# Shaping a minibinder against a CpXC domain protein

The target was a CpXC domain-containing protein from Bacteroidota, and the sequence shown may be one domain of it.

Target: MENHFICPHCRGHLKVGDYIIFKIRNQEREKGLLLLHPEIGNYTSIKHPQFTIREGERIDFFCPLCMQSLDAAMDENLVHVTMIDAEDKAHDIYFSRIAGEKSTYQVSEEGIRATGEHSYRYTYFKMTDDMIRYLKT

The site combined strand residues such as I21 and L33 with loops around V16, I46 and L65. The 63-residue binder met it with two helices and a tail.

Starting binder: DEEREKIAEKILEVFEELMERFKRFFKRYGGSDGFREEFKEIIKELKDMIKAFLKNGYEENIF

Structure prediction before any mutation:
């Protein structure tokens, strides 16, 4: 079974074919689509070739089904989606909405897994992971 | 040209699957005028992407 990606608001499925689909908006307020590779840590994407994304630009992400913002509650620079794995277990996936910033966090009952060369930048997950470990003792 | 058609086929698959998901979502939640306009914009962007890839080729990007 494949992993499924769903909107945390409407629970609509976001993985279509080989991609996760987002509605996006750049800093010039242009709207478009970003098709993102579903493998955690793979930042390969597809967009219209004339849609502009500059490195370091903060891109707004929206669910293409319910149109709600996918901003993470704990950090304004992160996007939040839910992943249902092959064992039907839910994971919270957070990734950077800053173009070129490779930071992804996978949160589950077992703890937090950070992926990407810039994942050191978001310290919230270190403190949260420590709290989870404390509570399990 | 062969590579362009292969990429266009992948995007068409995305278009077809997204249409089915919108039909299910629309049936379940109903249609407001605002939702319908946002859906039209998404469909237009997918069509524009197919045209661009057929004309100019395919590029994957690193986000």
């Amino acid at each position: 079974m494949e992993n499924h990606f769903i909107c945390p608001h409407c629970r609509g499925h976001l993985k279509v074919g080989d991609y996760i689909i987002f509605k996006i908006r750049n800093q010039e307020r242009e709207k478009g689509l970003l098709l993102l590779h579903p493998e955690i840590g793979n930042y390969t994407s597809i967009k219209h070739p004339q849609f502009t994304i500059r490195e370091g630009e903060r891109i707004d992400f929206f669910c293409p089904l319910c149109m709600q913002s996918l901003d993470a509650a704990m950090d304004e620079n992160l996007v939040h989606v839910t992943m249902i794995d092959a064992e039907d277990k839910a994971h919270d996936i957070y990734f950077s909405r800053i173009a070129g910033e490779k930071s992804t966090y996978q949160v589950s009952e077992e703890g937090i897994r950070a992926t990407g060369e810039h994942s050191y930048r978001y310290t919230y997950f270190k403190m949260t992971d420590d709290m989870i470990r404390y509570l399990k003792t | 040209d062969e590579e362009r058609e292969k990429i266009a086929e992948k995007i068409l698959e995305v278009f077809e699957e997204l249409m089915e998901r919108f039909k299910r979502f629309f049936k379940r939640y109903g249609g407001s005028d605002g939702f319908r306009e946002e859906f039209k914009e998404i469909i237009k962007e997918l069509k524009d992407m197919i045209k661009a890839f057929l004309k100019n080729g395919y590029e994957e990007n690193i986000f």

All structures were computed, and each effect came from comparing modelled interfaces rather than from measurement. Swaps always name binder residues.

## The tail and the helices

Trial 1 combined E38->Y, N61->D and F63->M. E38 had formed salt bridges with target K23 and K31, N61 had hydrogen-bonded to target S45, and F63 had nestled among target L34, I53, I59 and F61. Predicted affinity fell. No reliable pose emerged, so the cause was unclear.

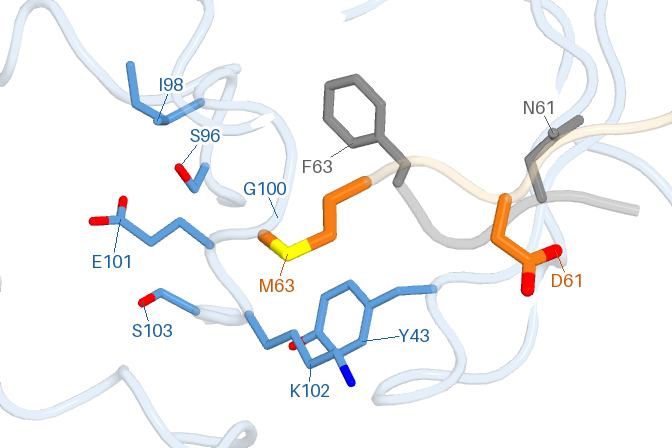
F63->M and N61->D near target Y43, S96 and I98, with old side chains gray, new ones orange and target residues blue. Each close-up shows one of several predicted models, with close polar atoms joined by dashes; a bond that most other predictions lack is treated as absent in the text.

Trial 2 made E17->I, Y29->F and F39->H. E17 had touched target V16 and hydrogen-bonded to the G17 backbone, while Y29 and F39 had grazed target C10 and M67, respectively. Predicted affinity rose sharply, and all three swaps were kept. I17 lay against target V16, F29 made no steady contact, and H39 hydrogen-bonded to the target L65 backbone. That bond and a nonpolar partner for valine may both have helped.

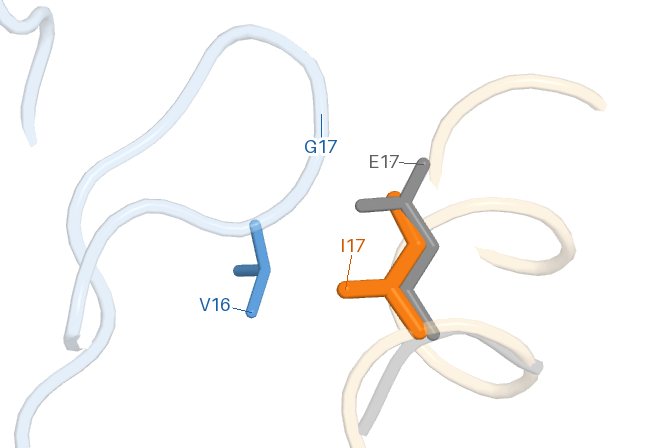
E17->I beside target V16 and G17.

Trial 3 tried D48->N, M49->L and E60->K. M49 had rested on target K47 and H48, D48 had brushed H48, and E60 had skimmed target S45. The set was computed to be strongly unfavorable. L49 added target I46, but binder F53 lost target P49. Branched leucine may have fitted this loop less well than flexible methionine.

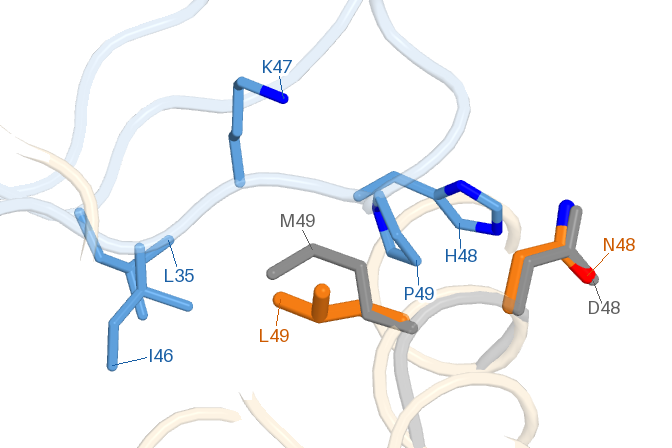
M49->L and D48->N near target I46, K47 and H48.

## Helix 1 and the H13 loop

Trial 4 introduced V14->I, R21->I, F25->Y and N61->S. V14 had touched target V16, R21 had hydrogen-bonded to the target H13 and K15 backbone, F25 had covered target C10, L65 and C66, and N61 had held target S45. Predicted affinity dropped. I14 and Y25 gained contacts and S61 kept its bonds, but isoleucine could not replace arginine's hydrogen bonds, a plausible cost.

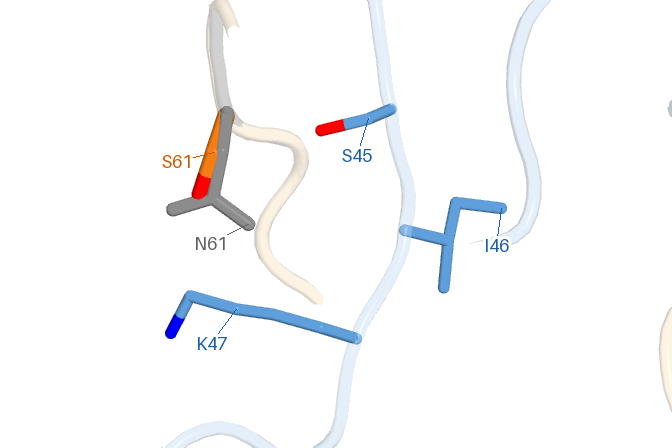
N61->S beside target S45, I46 and K47.

In trial 5, the swaps were E13->D, L18->F and R21->K. E13 had grazed target G17, L18 had touched target I21, and R21 had bonded to the H13 loop. The result was computed to be unfavorable. F18 reached target P64 and L65, while K21 lost the backbone bonds, suggesting that positive charge alone was insufficient.

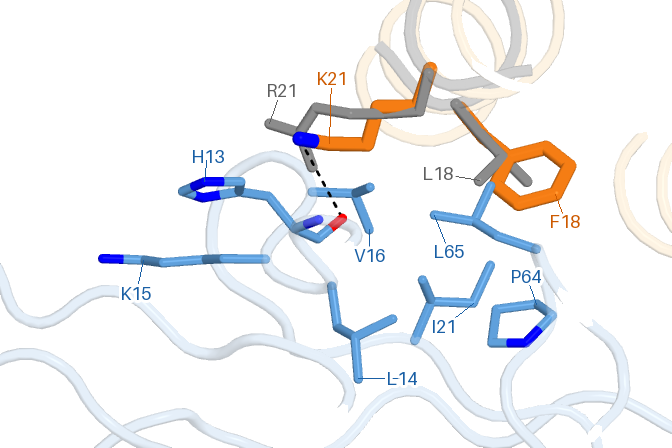
R21->K and L18->F among target H13, K15, I21 and L65.

## The S45 and L65 loops

Trial 6 brought F15->K, N61->H and I62->N. F15 had lacked a steady partner, N61 had bonded to target S45, and I62 had leaned on target T44. Predicted affinity rose, making this the best design so far. K15 remained unengaged and N62 made only light contact. H61 added a hydrogen bond to target S45 and packed against target K47 and I53, a possible source of the gain.

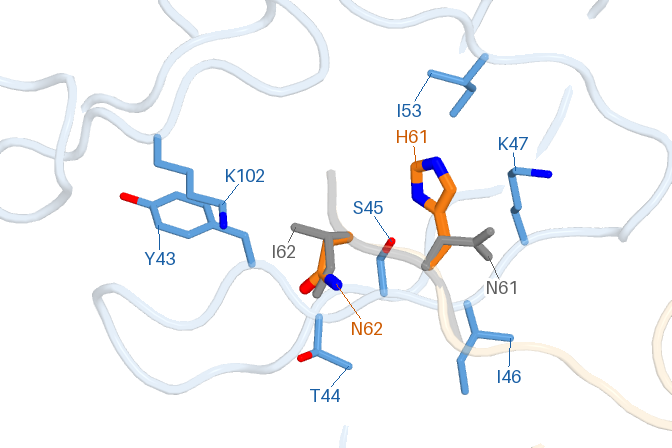
N61->H and I62->N near target T44, S45, K47 and I53.

Trial 7 combined R21->L, F22->M, R36->K and E60->V. R21 had held the H13 loop, F22 had touched target L65, E60 had touched target T44, and R36 had been free. Predicted affinity fell steeply. The binder shifted, with L21 meeting target I21 and P64 and M22 losing contact. Giving up both polar and aromatic anchors probably unsettled helix 1.

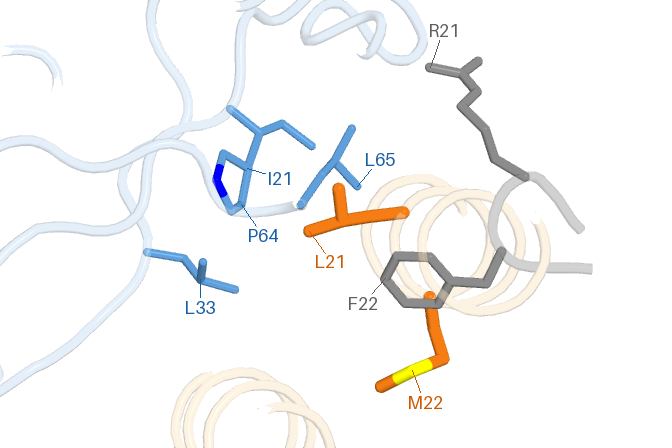
R21->L and F22->M near target I21, P64 and L65, with the old binder laid onto the new pose.

Trial 8 tested R21->E, F29->Y and F63->A. R21 had bonded to the H13 loop, F29 had brushed target C10, and F63 had filled the pocket by target L34. Together they were computed to be unfavorable. Y29 gained a backbone bond to target C10, but this apparently could not offset glutamate's inability to donate hydrogen bonds and alanine's vacating the pocket.

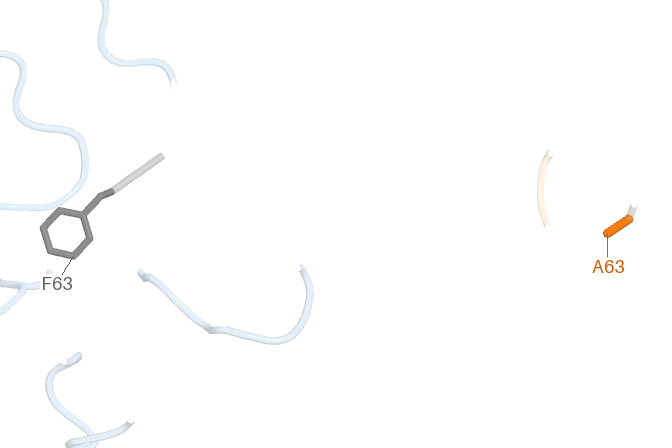
F63->A, with the old binder laid onto the new pose and no target residue close enough to draw.

Trial 9 made R21->Y, L46->F and A52->S. The old residues had contacted the target's H13 loop, L33 and P49, respectively. A large fall in predicted affinity followed. Y21 bonded to the target P64 backbone, F46 spread across target I21, L33 and L35, and S52 added target H48. These contacts seemingly could not replace arginine's hold.

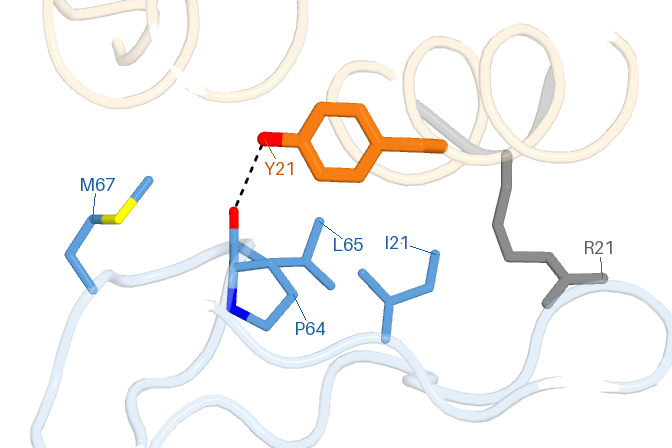
R21->Y near target I21, P64 and L65, with the old binder laid onto the new pose.

Trial 10 applied F22->P, E38->Y, H39->M and F63->M. F22 and H39 had engaged target L65, E38 had paired with target K23, and F63 had occupied its pocket. The combination was computed to be highly unfavorable. The pose moved, P22 and M63 disengaged, and Y38 and M39 lost their predecessors' polar bonds. Proline may also have distorted helix 1.

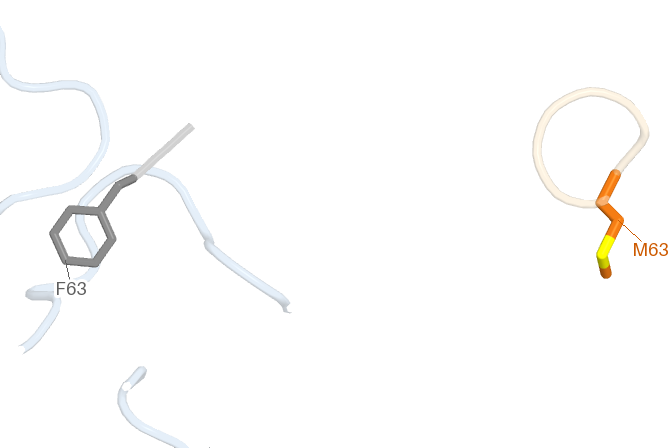
F63->M, with the old binder laid onto the new pose and no target residue near enough to show.

## The central patch and the I46 loop

Trial 11 introduced E9->R, V14->A, E45->T and E59->V. V14 had touched target V16, Y19, I21 and L35, and E45 had touched target L33, while E9 and E59 had no steady partners. The set was computed to be favorable and was carried forward. A14 kept only target V16, T45 kept target L33, and binder L46 gained target I21. A smaller side chain may have let the helices settle, though the contacts gave no clear explanation.

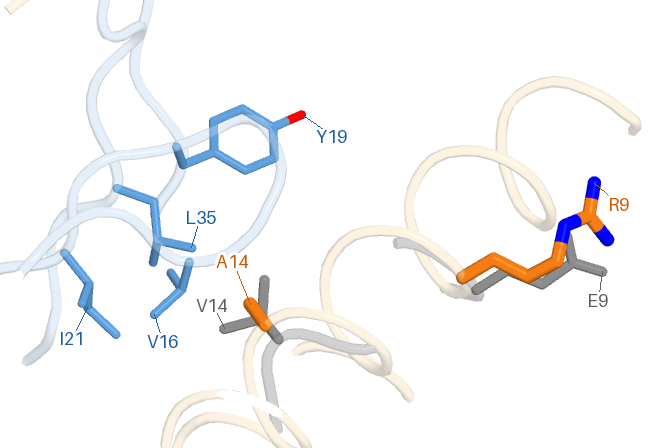
V14->A and E9->R, with target V16, Y19, I21 and L35.

Trial 12 tried I7->L, D48->L and M49->I. I7 and D48 had grazed target Y19 and H48, respectively, while M49 had spanned target I46, K47 and H48. Predicted affinity plunged. The binder moved, L7 met target Y134, and L48 and I49 lost contact, again suggesting that this loop suited methionine.

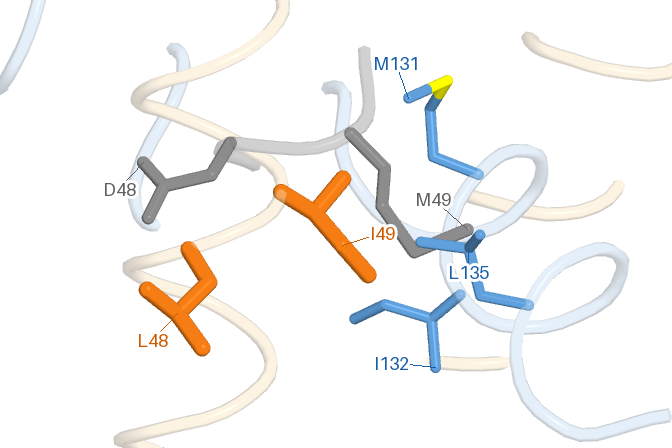
M49->I and D48->L near target M131, I132 and L135, with the old binder laid onto the new pose.

Trial 13 joined R21->L, M49->I and E60->V. R21 and M49 had held the H13 and I46 loops, and E60 had skimmed target T44 and S45. Predicted affinity fell far below that of the best design so far. V60 reached target I46, but L21 lost the backbone bonds and I49 retained only H48 of that loop while adding target L33. Both holds had probably weakened.

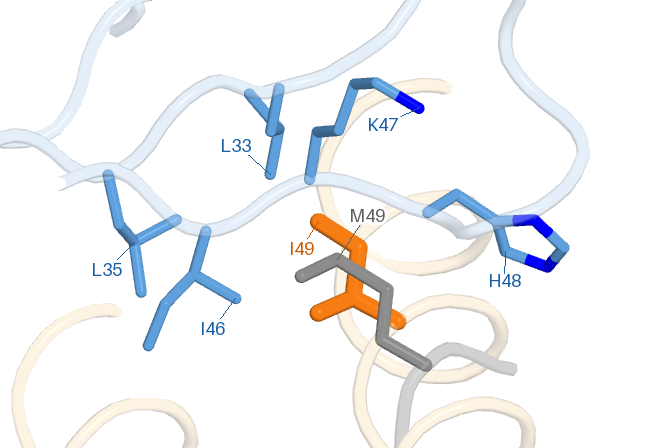
M49->I among target L33, I46, K47 and H48.

Trial 14 used E13->R, R21->L and M49->I. E13 had brushed target G17, and R21 and M49 had gripped the same two loops. This was computed to be strongly unfavorable. R13 formed a salt bridge with target D18, but binder K10 lost its own, so the charge pair was merely exchanged. L21 again lacked backbone bonds and I49 missed target I46, the likelier costs.

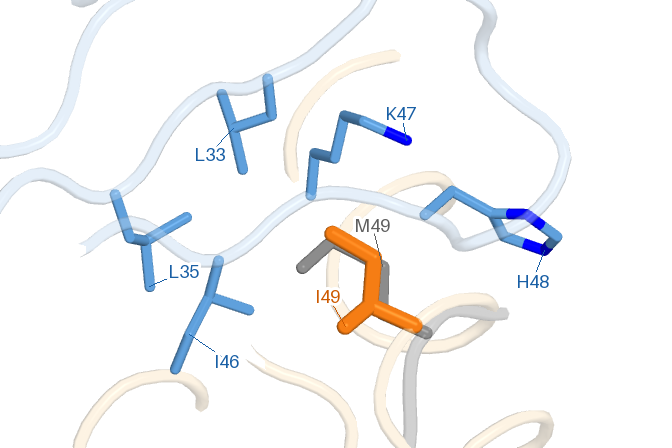
M49->I beside target I46, K47 and H48.

## Helix 2 and the tail pocket

Trial 15 combined E38->Y, L46->N, F53->N and Y58->F. E38 had paired with target K23 and K31, L46 had covered target I21 and L33, and F53 and Y58 had touched target I46. Predicted affinity dropped heavily. No dependable pose formed, but polar asparagines probably suited these nonpolar surfaces poorly.

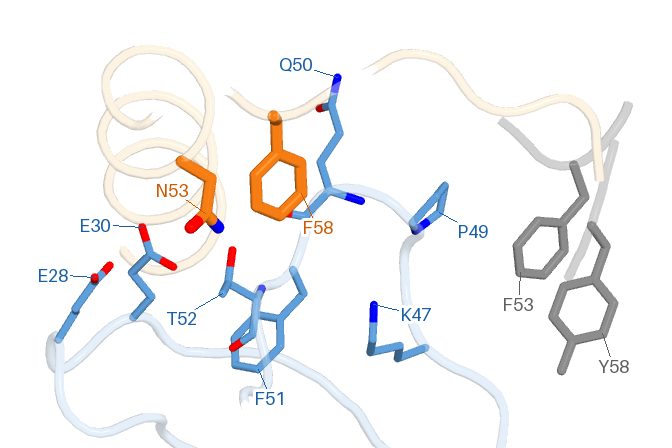
Y58->F and F53->N near target K47, P49 and F51, with the variant laid onto the earlier pose.

Trial 16 made I11->V, L18->Y, F22->Y and F63->V. I11 had touched target I46, L18 target V16 and I21, F22 target L65, and F63 the tail pocket. Predicted affinity declined. V11 switched to target L35, Y18 bonded to target P64, and Y22 loosened. V63 kept the backbone bond to target Y43 but packed only on L34, probably underfilling the pocket.

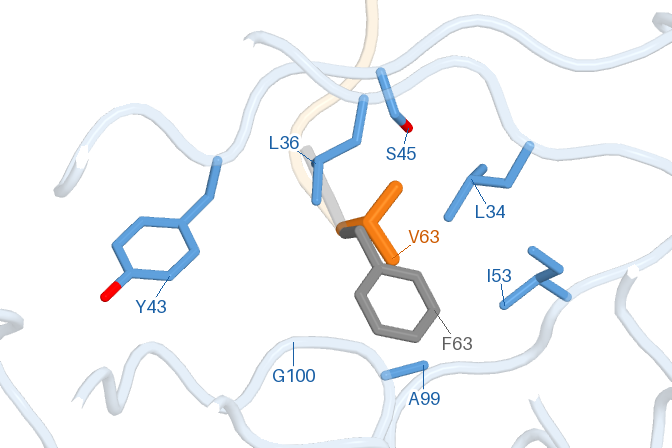
F63->V near target L34, Y43 and I53.

Trial 17 tested R21->L, M49->Q, Y58->F and H61->S. R21 had held the H13 loop, M49 and Y58 had touched target I46, and H61 had engaged target S45 and K47. The swaps were computed to be very unfavorable. Without a trustworthy pose, the loss could not be traced to particular contacts.

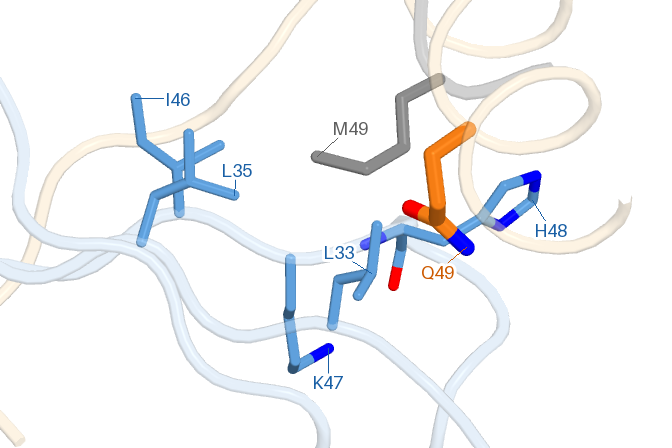
M49->Q near target I46, K47 and H48, with the variant laid onto the earlier pose.

## What this target wants

The overall best design came from trial 11 and carried the swaps of trials 2, 6 and 11. Its interface was confidently modelled, and its predicted affinity was far above the start's.

Final binder: DEEREKIARKILEAKEILMERFKRFFKRFGGSDGFREEHKEIIKTLKDMIKAFLKNGYVEHNF

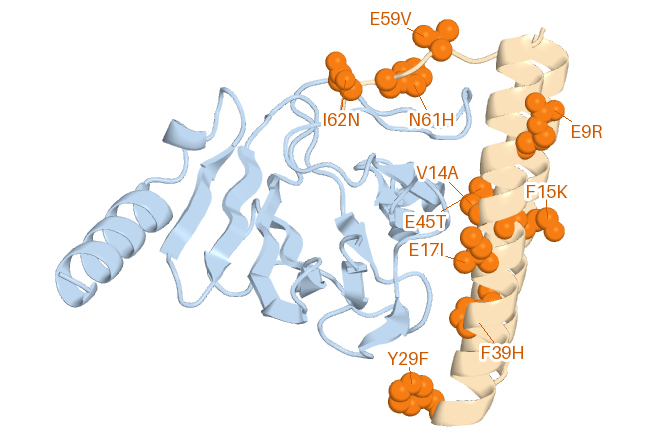
The final complex, with the target pale blue, the binder pale orange and side chains changed from the start as orange spheres.

Because swaps came in groups, individual preferences remained inferences. The predictions favored binder R21 for donating hydrogen bonds to the target H13 and K15 backbone, unbranched M49 along the I46 loop, and aromatic F63 in the pocket by target L34. They also favored nonpolar packing by binder L18, F22, F25, L46 and F53, and an acidic E38 facing target K23 and K31. The improved designs carried nonpolar I17 and small A14 against target V16, with H39 and H61 hydrogen-bonding to target L65 and S45.

The predictions argued against replacing binder R21, even with lysine, and against branching or polarity at 49, a smaller residue at 63, tyrosine at 38, or aromatic bulk at 18 and 46. Extra contacts elsewhere did not make up for losing these features.